Substitutions in a minibinder against a Desulfogranum DUF7352 protein

Target, a DUF7352 domain-containing protein from Desulfogranum: MKTIRKYHLQPNKHQTIKLPTGSRILGVDAKGEDTPVLWALVDPEKDTELKSLALYATGTELPDDPGHYLGSFQLFDGTLEFHAFEEQTLSTQE

Starting design, an 82-residue minibinder: GEEEAEIEIEYDEETESYVLTITRPKNEEALRTAAQAAASALKRRLKKGGKFKKKVKIIVPAADLDPGFEISAAKEFLRALA

A model of the two together, with the target as the first chain:
């Protein structure tokens, strides 16, 4: 049975989080004034896997292929704005 | 300067916001110092024009800094501005 869970993100440009396998990231948001969070559709009975994420501030230069866009969020009532991406970890197809 | 970030303050009429651009902060301390200096500069404008009612955005272009440094600097800025 799937449900929606909130995950706290670290204030790091690059990070990993553990999600149940087969989870779908629904988007990103801010909790309070300064806490980035992520919403995911998860099956809590599945084993976890690592997801790689990146947070980039508006106005900064991004890599050419930053990964899959997850959305944006603002901190401190709009003083800061960030964009979140799911970084592609190249899966071995061999 | 050498250890100081460059600070630019512009008013954007379209968004009705002051935009603080902080370039080349060497580290978190330089970013925090620049944010405090920007708050002082804006406070002087408040004393001339009464209450500060405009939004402020902080942009740190091309910085290779973690968001935590910008969050810490924004906290310092907002405290100093209050």
């Amino acid at each position: 049975m799937k449900t929606i869970r909130k995950y706290h993100l670290q204030p790091n440009k690059h990070q990993t989080i553990k999600l149940p396998t087969g989870s779908r990231i629904l988007g990103v948001d801010a909790k309070g004034e300064d806490t980035p969070v992520l919403w995911a559709l998860v099956d809590p009975e599945k084993d976890t896997e690592l997801k790689s994420l990146a947070l980039y501030a508006t106005g900064t230069e991004l890599p050419d292929d930053p990964g899959h866009y997850l959305g944006s969020f603002q901190l401190f009532d709009g003083t800061l704005e960030f964009h979140a991406f799911e970084e592609q970890t190249l899966s071995t197809q061999e | 300067g050498e250890e100081e970030a460059e600070i630019e303050i512009e008013y954007d009429e379209e968004t009705e916001s002051y935009v603080l651009t902080i370039t080349r902060p060497k580290n978190e301390e330089a970013l925090r110092t620049a944010a405090q200096a920007a708050a002082s500069a804006l406070k002087r404008r408040l004393k001339k024009g009464g209450k500060f009612k405009k939004k402020v955005k902080i942009i740190v272009p091309a910085a290779d800094l973690d968001p935590g440094f910008e969050i810490s600097a924004a906290k310092e800025f907002l405290r100093a501005l209050a």

The site centred on a hydrophobic patch formed by target Leu75, Phe76, Leu80 and Phe82. The binder's second helix covered it with Pro67, Glu70, Ile71, Ala74, Lys75 and Leu78, and Lys75 also formed a salt bridge with target Asp34. Binder Val56 and Ile58 hydrogen-bonded through their backbones to target Thr79, while binder Asp66, Pro67 and Gly68 met the target loop running from Pro11 to Lys13. All structures and changes in binding described here were predicted, not measured.

Design 1 was Asp64Leu + Leu65Phe + Leu78His, and the predicted call against the start was no difference. Binder loop positions 64 and 65 still only grazed target Lys13. In the second helix, His78 exchanged packing against target Phe76 for a hydrogen bond to target Thr79. The backbone of binder Ala63 bonded to target Thr60, while binder Ile58 came off target Leu80. Gains and losses may have cancelled.

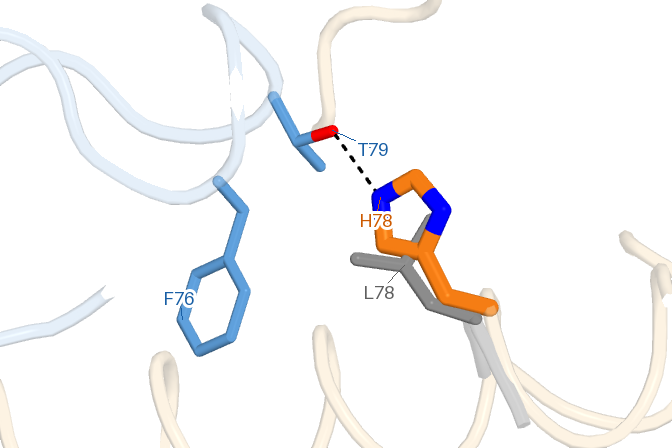
Leu78His beside target Phe76 and Thr79, with the old side chain gray, the new one orange and target residues blue. Each close-up shows one of several predicted models, with close polar atoms joined by dashes; the text goes by what most predictions agree on, which may be fewer bonds.

Per the model, design 2, Asp66Ser + Leu78Met, probably impaired recognition of the target severely. The binder could no longer be placed reliably. Its loop residue Asp66 had rested against target Asn12 and bonded to the backbone of target Lys13, which a shorter serine might not reach. Binder Leu78 had covered target Phe76, so either substitution could have been responsible.

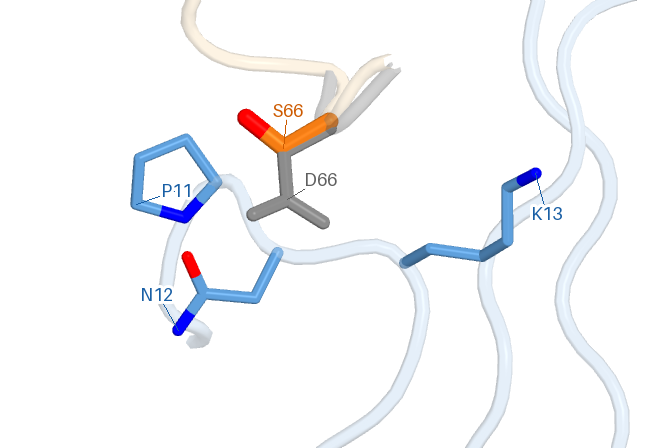
Asp66Ser with target Pro11, Asn12 and Lys13.

Design 3, Val56Pro, probably boosted affinity for the target, according to the model, and became the running best. This loop position kept its backbone hydrogen bond to target Thr79. Binder Lys55 now lay against target Asp77, and the backbones of binder Ala62 and Ala63 bonded to target Gly59 and Thr60, although binder Asp66 lost its packing with target Asn12. Proline restricts the backbone and may have steadied the approach to the binder's third strand.

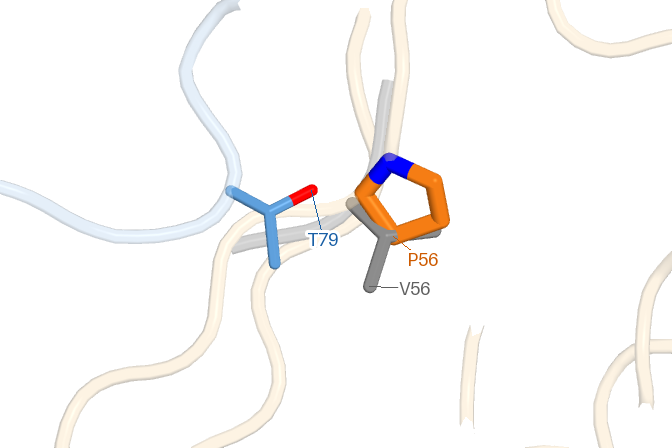
Val56Pro with target Thr79.

Design 4, Ala74Gly, seemed in the prediction to hurt binding. The alanine methyl group had projected from the second helix onto target Phe76 and Leu80, whereas glycine hardly reached Phe76. Binder Glu70 also lost contact with target Leu80. Glycine plausibly left a gap over the hydrophobic patch and loosened the helix.

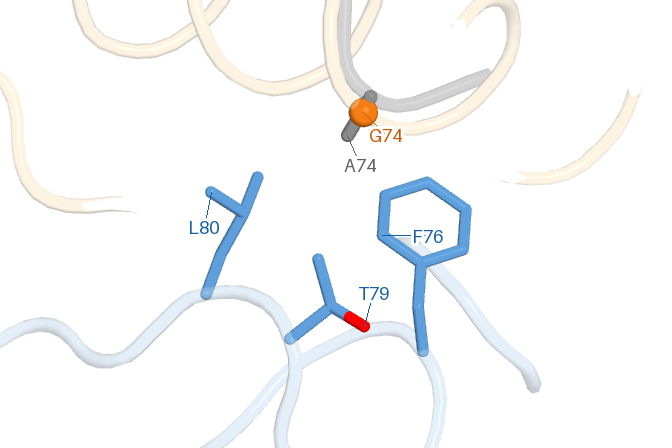
Ala74Gly with target Phe76, Thr79 and Leu80.

For design 5, Val60Gln, the computed call was far worse, with no dependable model of the complex. Val60, in the binder's third strand, had made no lasting target contact, so the contacts did not explain the result. Valine suits strands and packs well, and a polar replacement may have disturbed the binder's own fold.

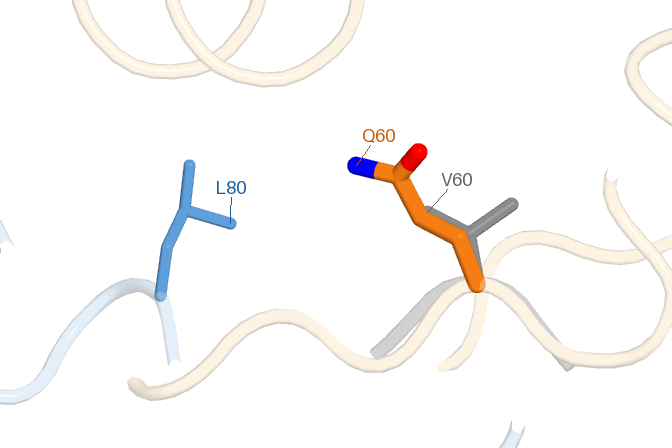
Val60Gln with target Leu80.

Per the model, design 6, Lys75Val, probably weakened recognition greatly, leaving the binding mode unresolved. The lysine had done two jobs from the second helix, pairing its charge with target Asp34 and laying its long side chain against target Asp34 and Phe76. Valine lacks both the charge and the reach, and is less suited to a helix. Any of these could have mattered.

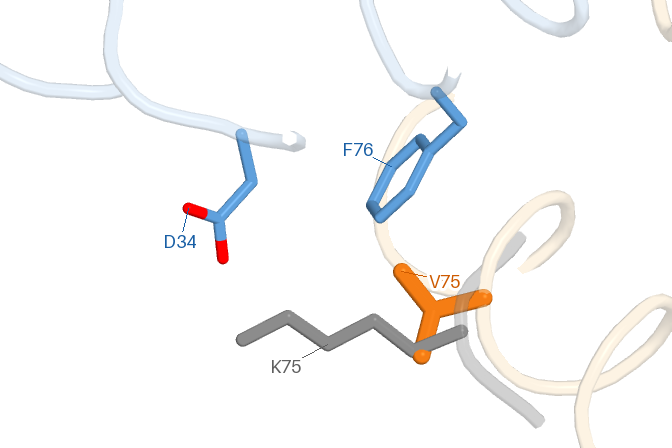
Lys75Val laid onto the earlier design's pose, with target Asp34 and Phe76.

Design 7, Lys55Leu + Ala62Val + Leu78Glu, lowered predicted affinity sharply and gave no trustworthy placement. Binder Lys55 had formed salt bridges with target Glu33 and Asp77, which leucine cannot do. Binder Ala62 had bonded to the backbone of target Gly59, and binder Leu78 had covered target Phe76, an unlikely partner for a carboxylate. The added negative charge may have suited this acidic region poorly, but no substitution was isolated.

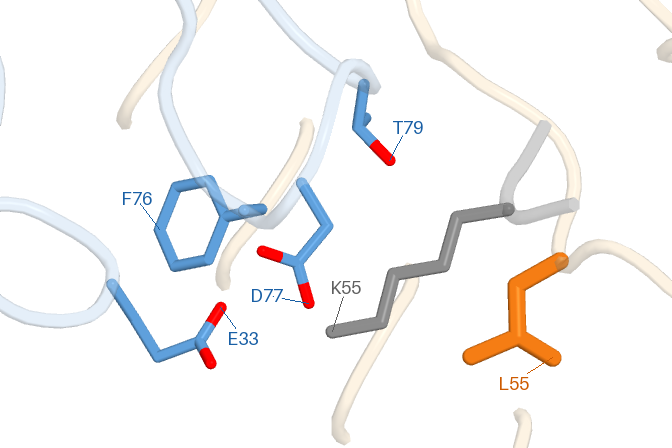
Lys55Leu laid onto the earlier design's pose, with target Glu33, Phe76, Asp77 and Thr79.

Design 8, Pro56Asn, seemed to hurt modelled binding badly, and no convincing complex emerged. Binder Pro56 had bonded to target Thr79 through its backbone, as asparagine could in principle also do. Since valine was workable here and proline better, this loop position may prefer a nonpolar residue with limited freedom of movement.

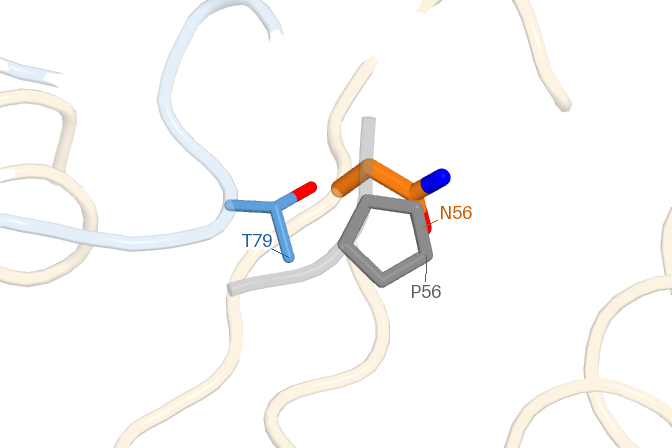
Pro56Asn laid onto the earlier design's pose, with target Thr79.

Design 9 was Pro61Glu + Glu70Ile, and the predicted call was better, so both substitutions joined the running best. In the second helix, Ile70 kept the contact with target Leu80 while removing a charge from the hydrophobic patch, and binder Ile71 gained packing against target Phe82. Binder position 61, in the third strand, still only skimmed target Gly59.

The next loop changed partners. Binder Ala62 and Ala63 gave up their bonds to target Gly59 and Thr60, and instead met target Glu61 through a backbone bond and packing, respectively. Binder Asp66 lost its bond to target Lys13. Either the better hydrophobic match or the loop rearrangement could have accounted for the gain.

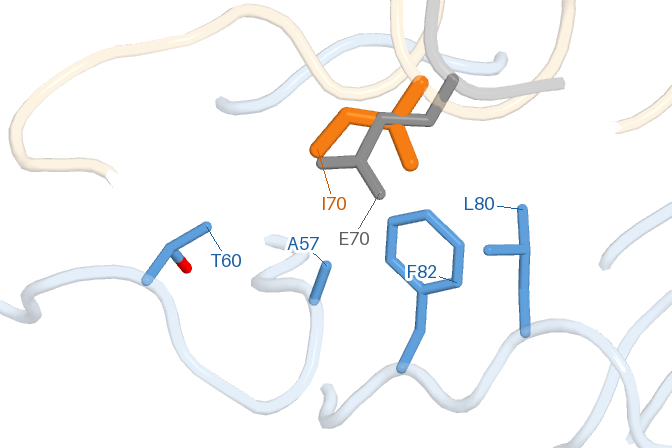
Glu70Ile with target Ala57, Thr60, Leu80 and Phe82.

Per the model, design 10, Pro56Thr + Ala74Gln, probably impaired recognition severely, and the binder's position became uncertain. Threonine removed the proline constraint from the loop beside target Thr79. Glutamine put a long polar side chain where a methyl group had fitted against target Phe76 and Leu80. Both were plausible causes.

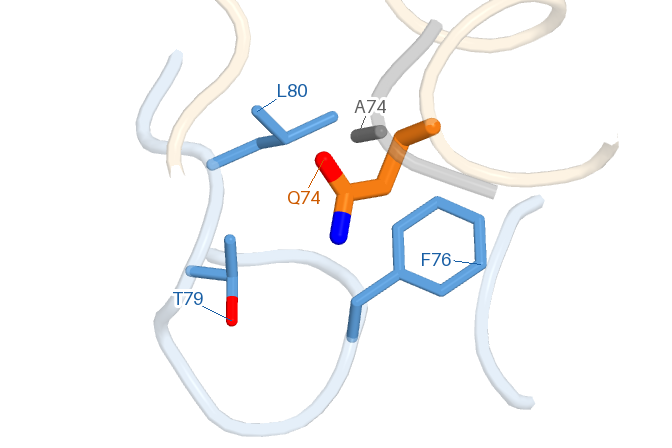
Ala74Gln with target Phe76, Thr79 and Leu80.

Design 11, Leu65Trp, probably did not alter affinity in the model and was not kept. Like leucine, the large indole at this loop position made only glancing contact with target Lys13, suggesting that it had little to pack against. Binder Pro67 gained contact with target Pro11 without evident benefit.

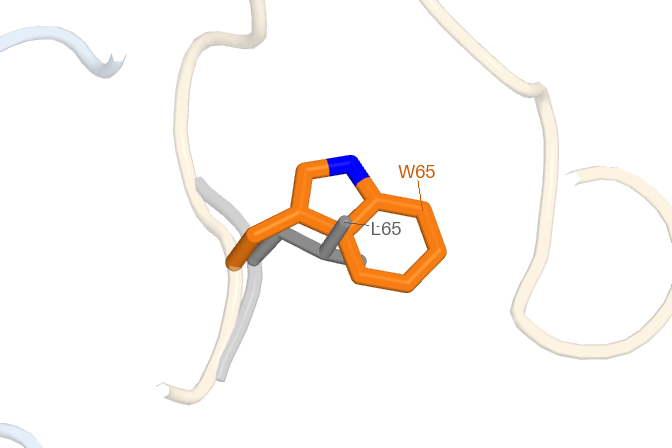
Leu65Trp, with no target residue close enough to be drawn.

Design 12, Ile58Phe + Glu61Gln + Gly68Leu, seemed to hurt predicted binding. In the third strand, Phe58 retained the contacts with target Thr79 and Leu80, and Gln61 settled against target Gly59. Binder Ile70 also reached target Ala57. Near the start of the second helix, however, Leu68 pressed against target Pro11 without the backbone hydrogen bond that glycine had made. Losing that bond may have outweighed the added packing, though the other substitutions could also have contributed.

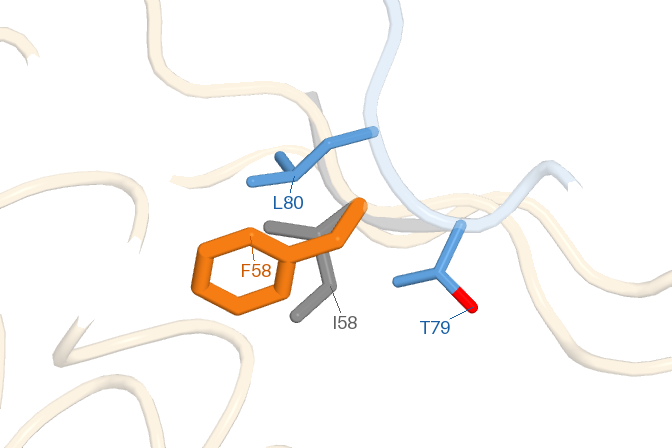
Ile58Phe with target Thr79 and Leu80.

For design 13, Ala62Ser + Ala63Lys + Asp66Glu, the computed call was better, and it became the running best. In this binder loop, Ser62 kept the backbone pairing with target Glu61, while Lys63 kept the packing there and added a backbone hydrogen bond to target Lys13. Where binder Asp66 had only brushed the target, the longer Glu66 restored a bond to the backbone of target Lys13. Binder Pro67 also gained packing against target Pro11. Together the substitutions appeared to anchor the loop more firmly.

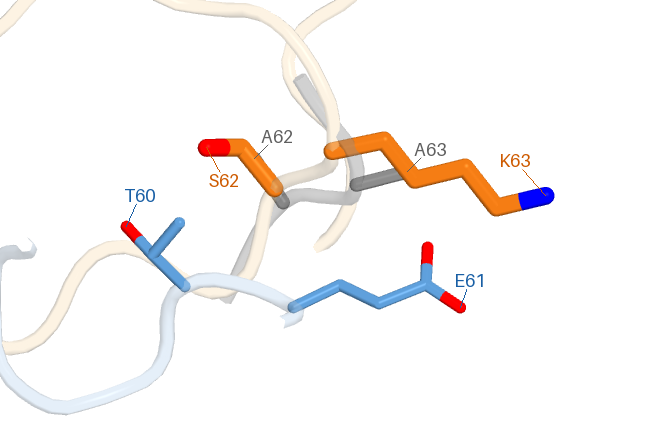
Ala62Ser + Ala63Lys with target Thr60 and Glu61.

Per the model, design 14, Glu4Gly + Ile58Leu + Leu65Ala, probably left recognition intact, and the running best stood. Binder loop positions 4 and 65 had little or no target contact before or after. Binder Leu58 kept its backbone bond to target Thr79 and its packing against target Leu80, but its side chain left Thr79. Binder Ile70 gained target Ala57, perhaps offsetting the lost contacts of binder Lys63 with target Lys13 and binder Leu78 with target Thr79.

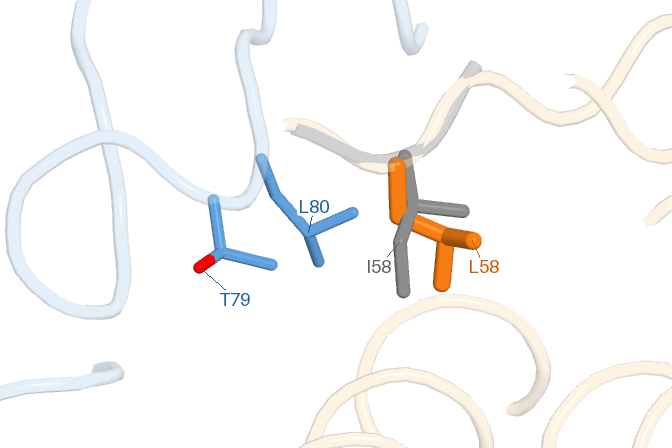
Ile58Leu with target Thr79 and Leu80.

Design 15, Ile58Leu + Gly68Ala, probably left affinity unchanged, according to the model, and was set aside. Binder Leu58 behaved as before, and binder Ile70 again reached target Ala57. Binder Ala68 touched target Pro11 while keeping the backbone hydrogen bond, which suggested room for a methyl group where leucine may have been too large.

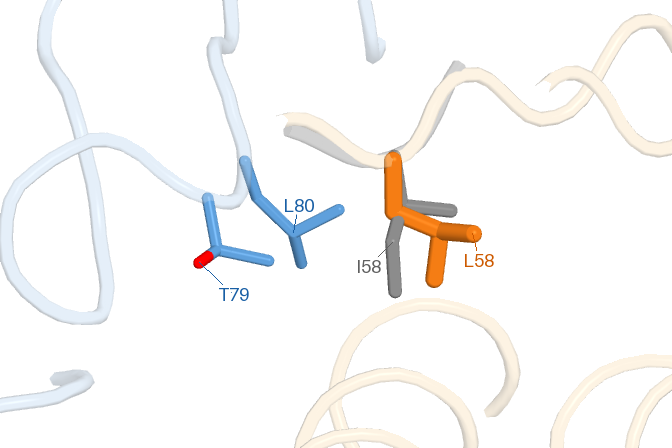
Ile58Leu beside target Thr79 and Leu80.

Design 16, Phe52Leu + Ile58Leu + Gly68Ala, seemed binding-neutral in the prediction and was not carried forward. Neither residue at binder loop position 52 engaged the target steadily. The contact changes of design 15 recurred, and binder Leu78 came away from target Thr79 at no apparent cost.

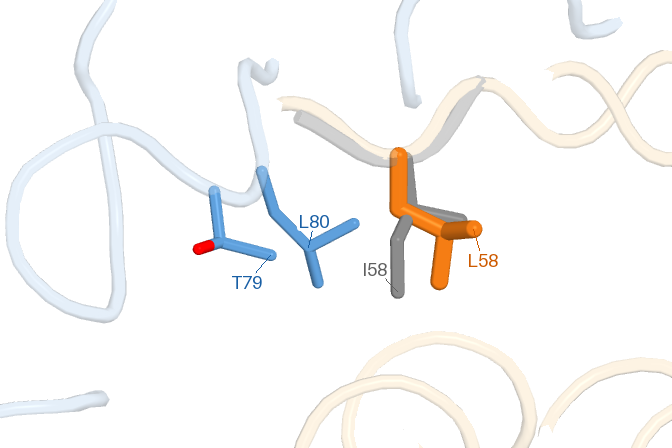
Ile58Leu shown with target Thr79 and Leu80.

Design 17 was Lys48Arg + Lys57Arg + Ile58Leu, and the predicted call was no difference, leaving the running best in place. Position 48, in the first helix, still had no steady target contact. In the third strand, Arg57 formed a salt bridge with target Glu81, where lysine had only grazed target Gly78 and Thr79. Binder Leu58 again lost packing with target Thr79, while binder Ile70, Lys75 and Phe77 gained it with target Ala57, Asp34 and Thr79, respectively. The contacts did not explain why these additions brought no benefit.

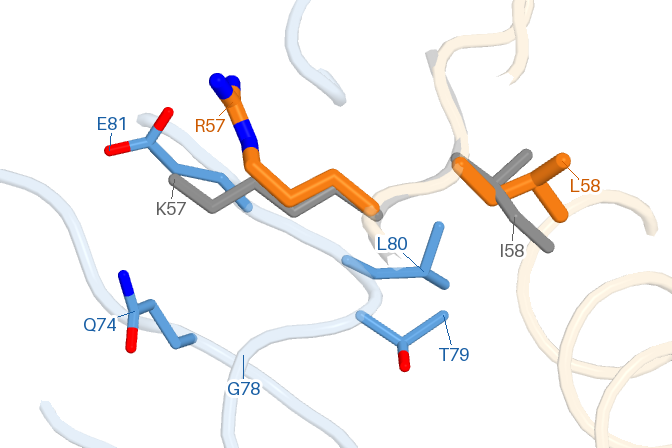
Lys57Arg + Ile58Leu with target Gln74, Gly78, Thr79, Leu80 and Glu81.

Per the model, design 18, Leu20Val + Lys57Arg, probably left recognition as it was, and neither substitution was kept. Binder position 20, in the second strand, made no persistent target contact with either side chain. Binder Arg57 this time only skimmed target Gly78 and Thr79, as lysine had, so its earlier salt bridge was probably not a firm feature.

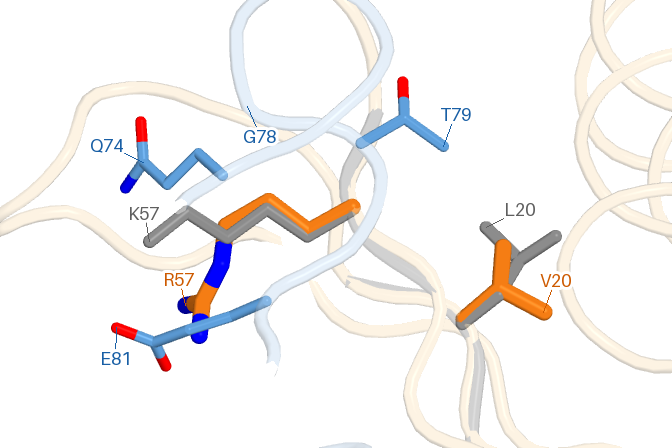
Leu20Val + Lys57Arg with target Gln74, Gly78, Thr79 and Glu81.

Design 19, Gly68Ala, probably did not alter modelled affinity and was not adopted. Alanine preserved the backbone bond from the second helix to target Pro11 and added packing there. Tested alone, the extra methyl group appeared to be tolerated without being useful.

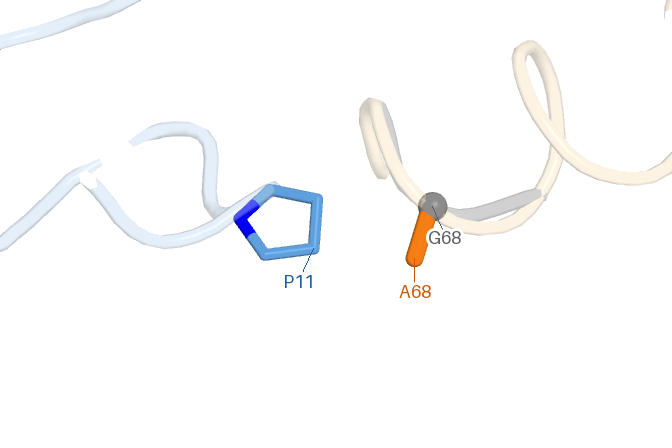
Gly68Ala with target Pro11.

The overall best was design 13, which was predicted to be far better than the start. It carried Val56Pro + Pro61Glu + Ala62Ser + Ala63Lys + Asp66Glu + Glu70Ile, and its interface was modelled with confidence.

Final sequence: GEEEAEIEIEYDEETESYVLTITRPKNEEALRTAAQAAASALKRRLKKGGKFKKKPKIIVESKDLEPGFIISAAKEFLRALA

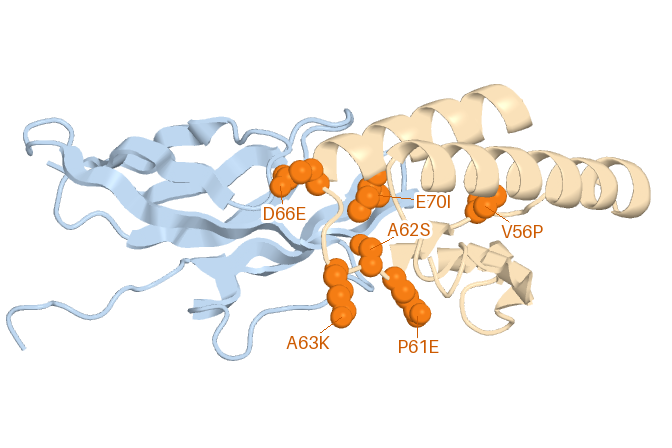
The whole final complex, with the target pale blue, the binder pale orange and the side chains that differ from the start as orange spheres.

For this target, the predictions favored a nonpolar helix face over target Leu75, Phe76, Leu80 and Phe82, supplied by binder Pro67, Ile70, Ile71, a small Ala74 and Leu78. At its edges they favored long, positively charged side chains, with binder Lys75 facing target Asp34 and, on weaker evidence, binder Lys55 facing target Asp77. Backbone hydrogen bonds held much of the rest. These went with proline at binder position 56 and isoleucine or leucine at 58 beside target Thr79, and glycine or alanine at binder position 68 beside target Pro11. Binder Ser62, Lys63 and Glu66, facing target Glu61 and Lys13, were favored as a group, as were binder Glu61 and Ile70.

The predictions argued against asparagine at binder position 56, glutamine at 60, glycine at 74 and valine at 75. Combined substitutions also cast doubt on bulky residues at 68 and 74, serine at 66 and a negative charge at 78. Larger side chains at the peripheral position 65 offered no predicted gain, so the priority was to keep the hydrophobic patch covered, the flanking charges paired and the backbone bonds intact.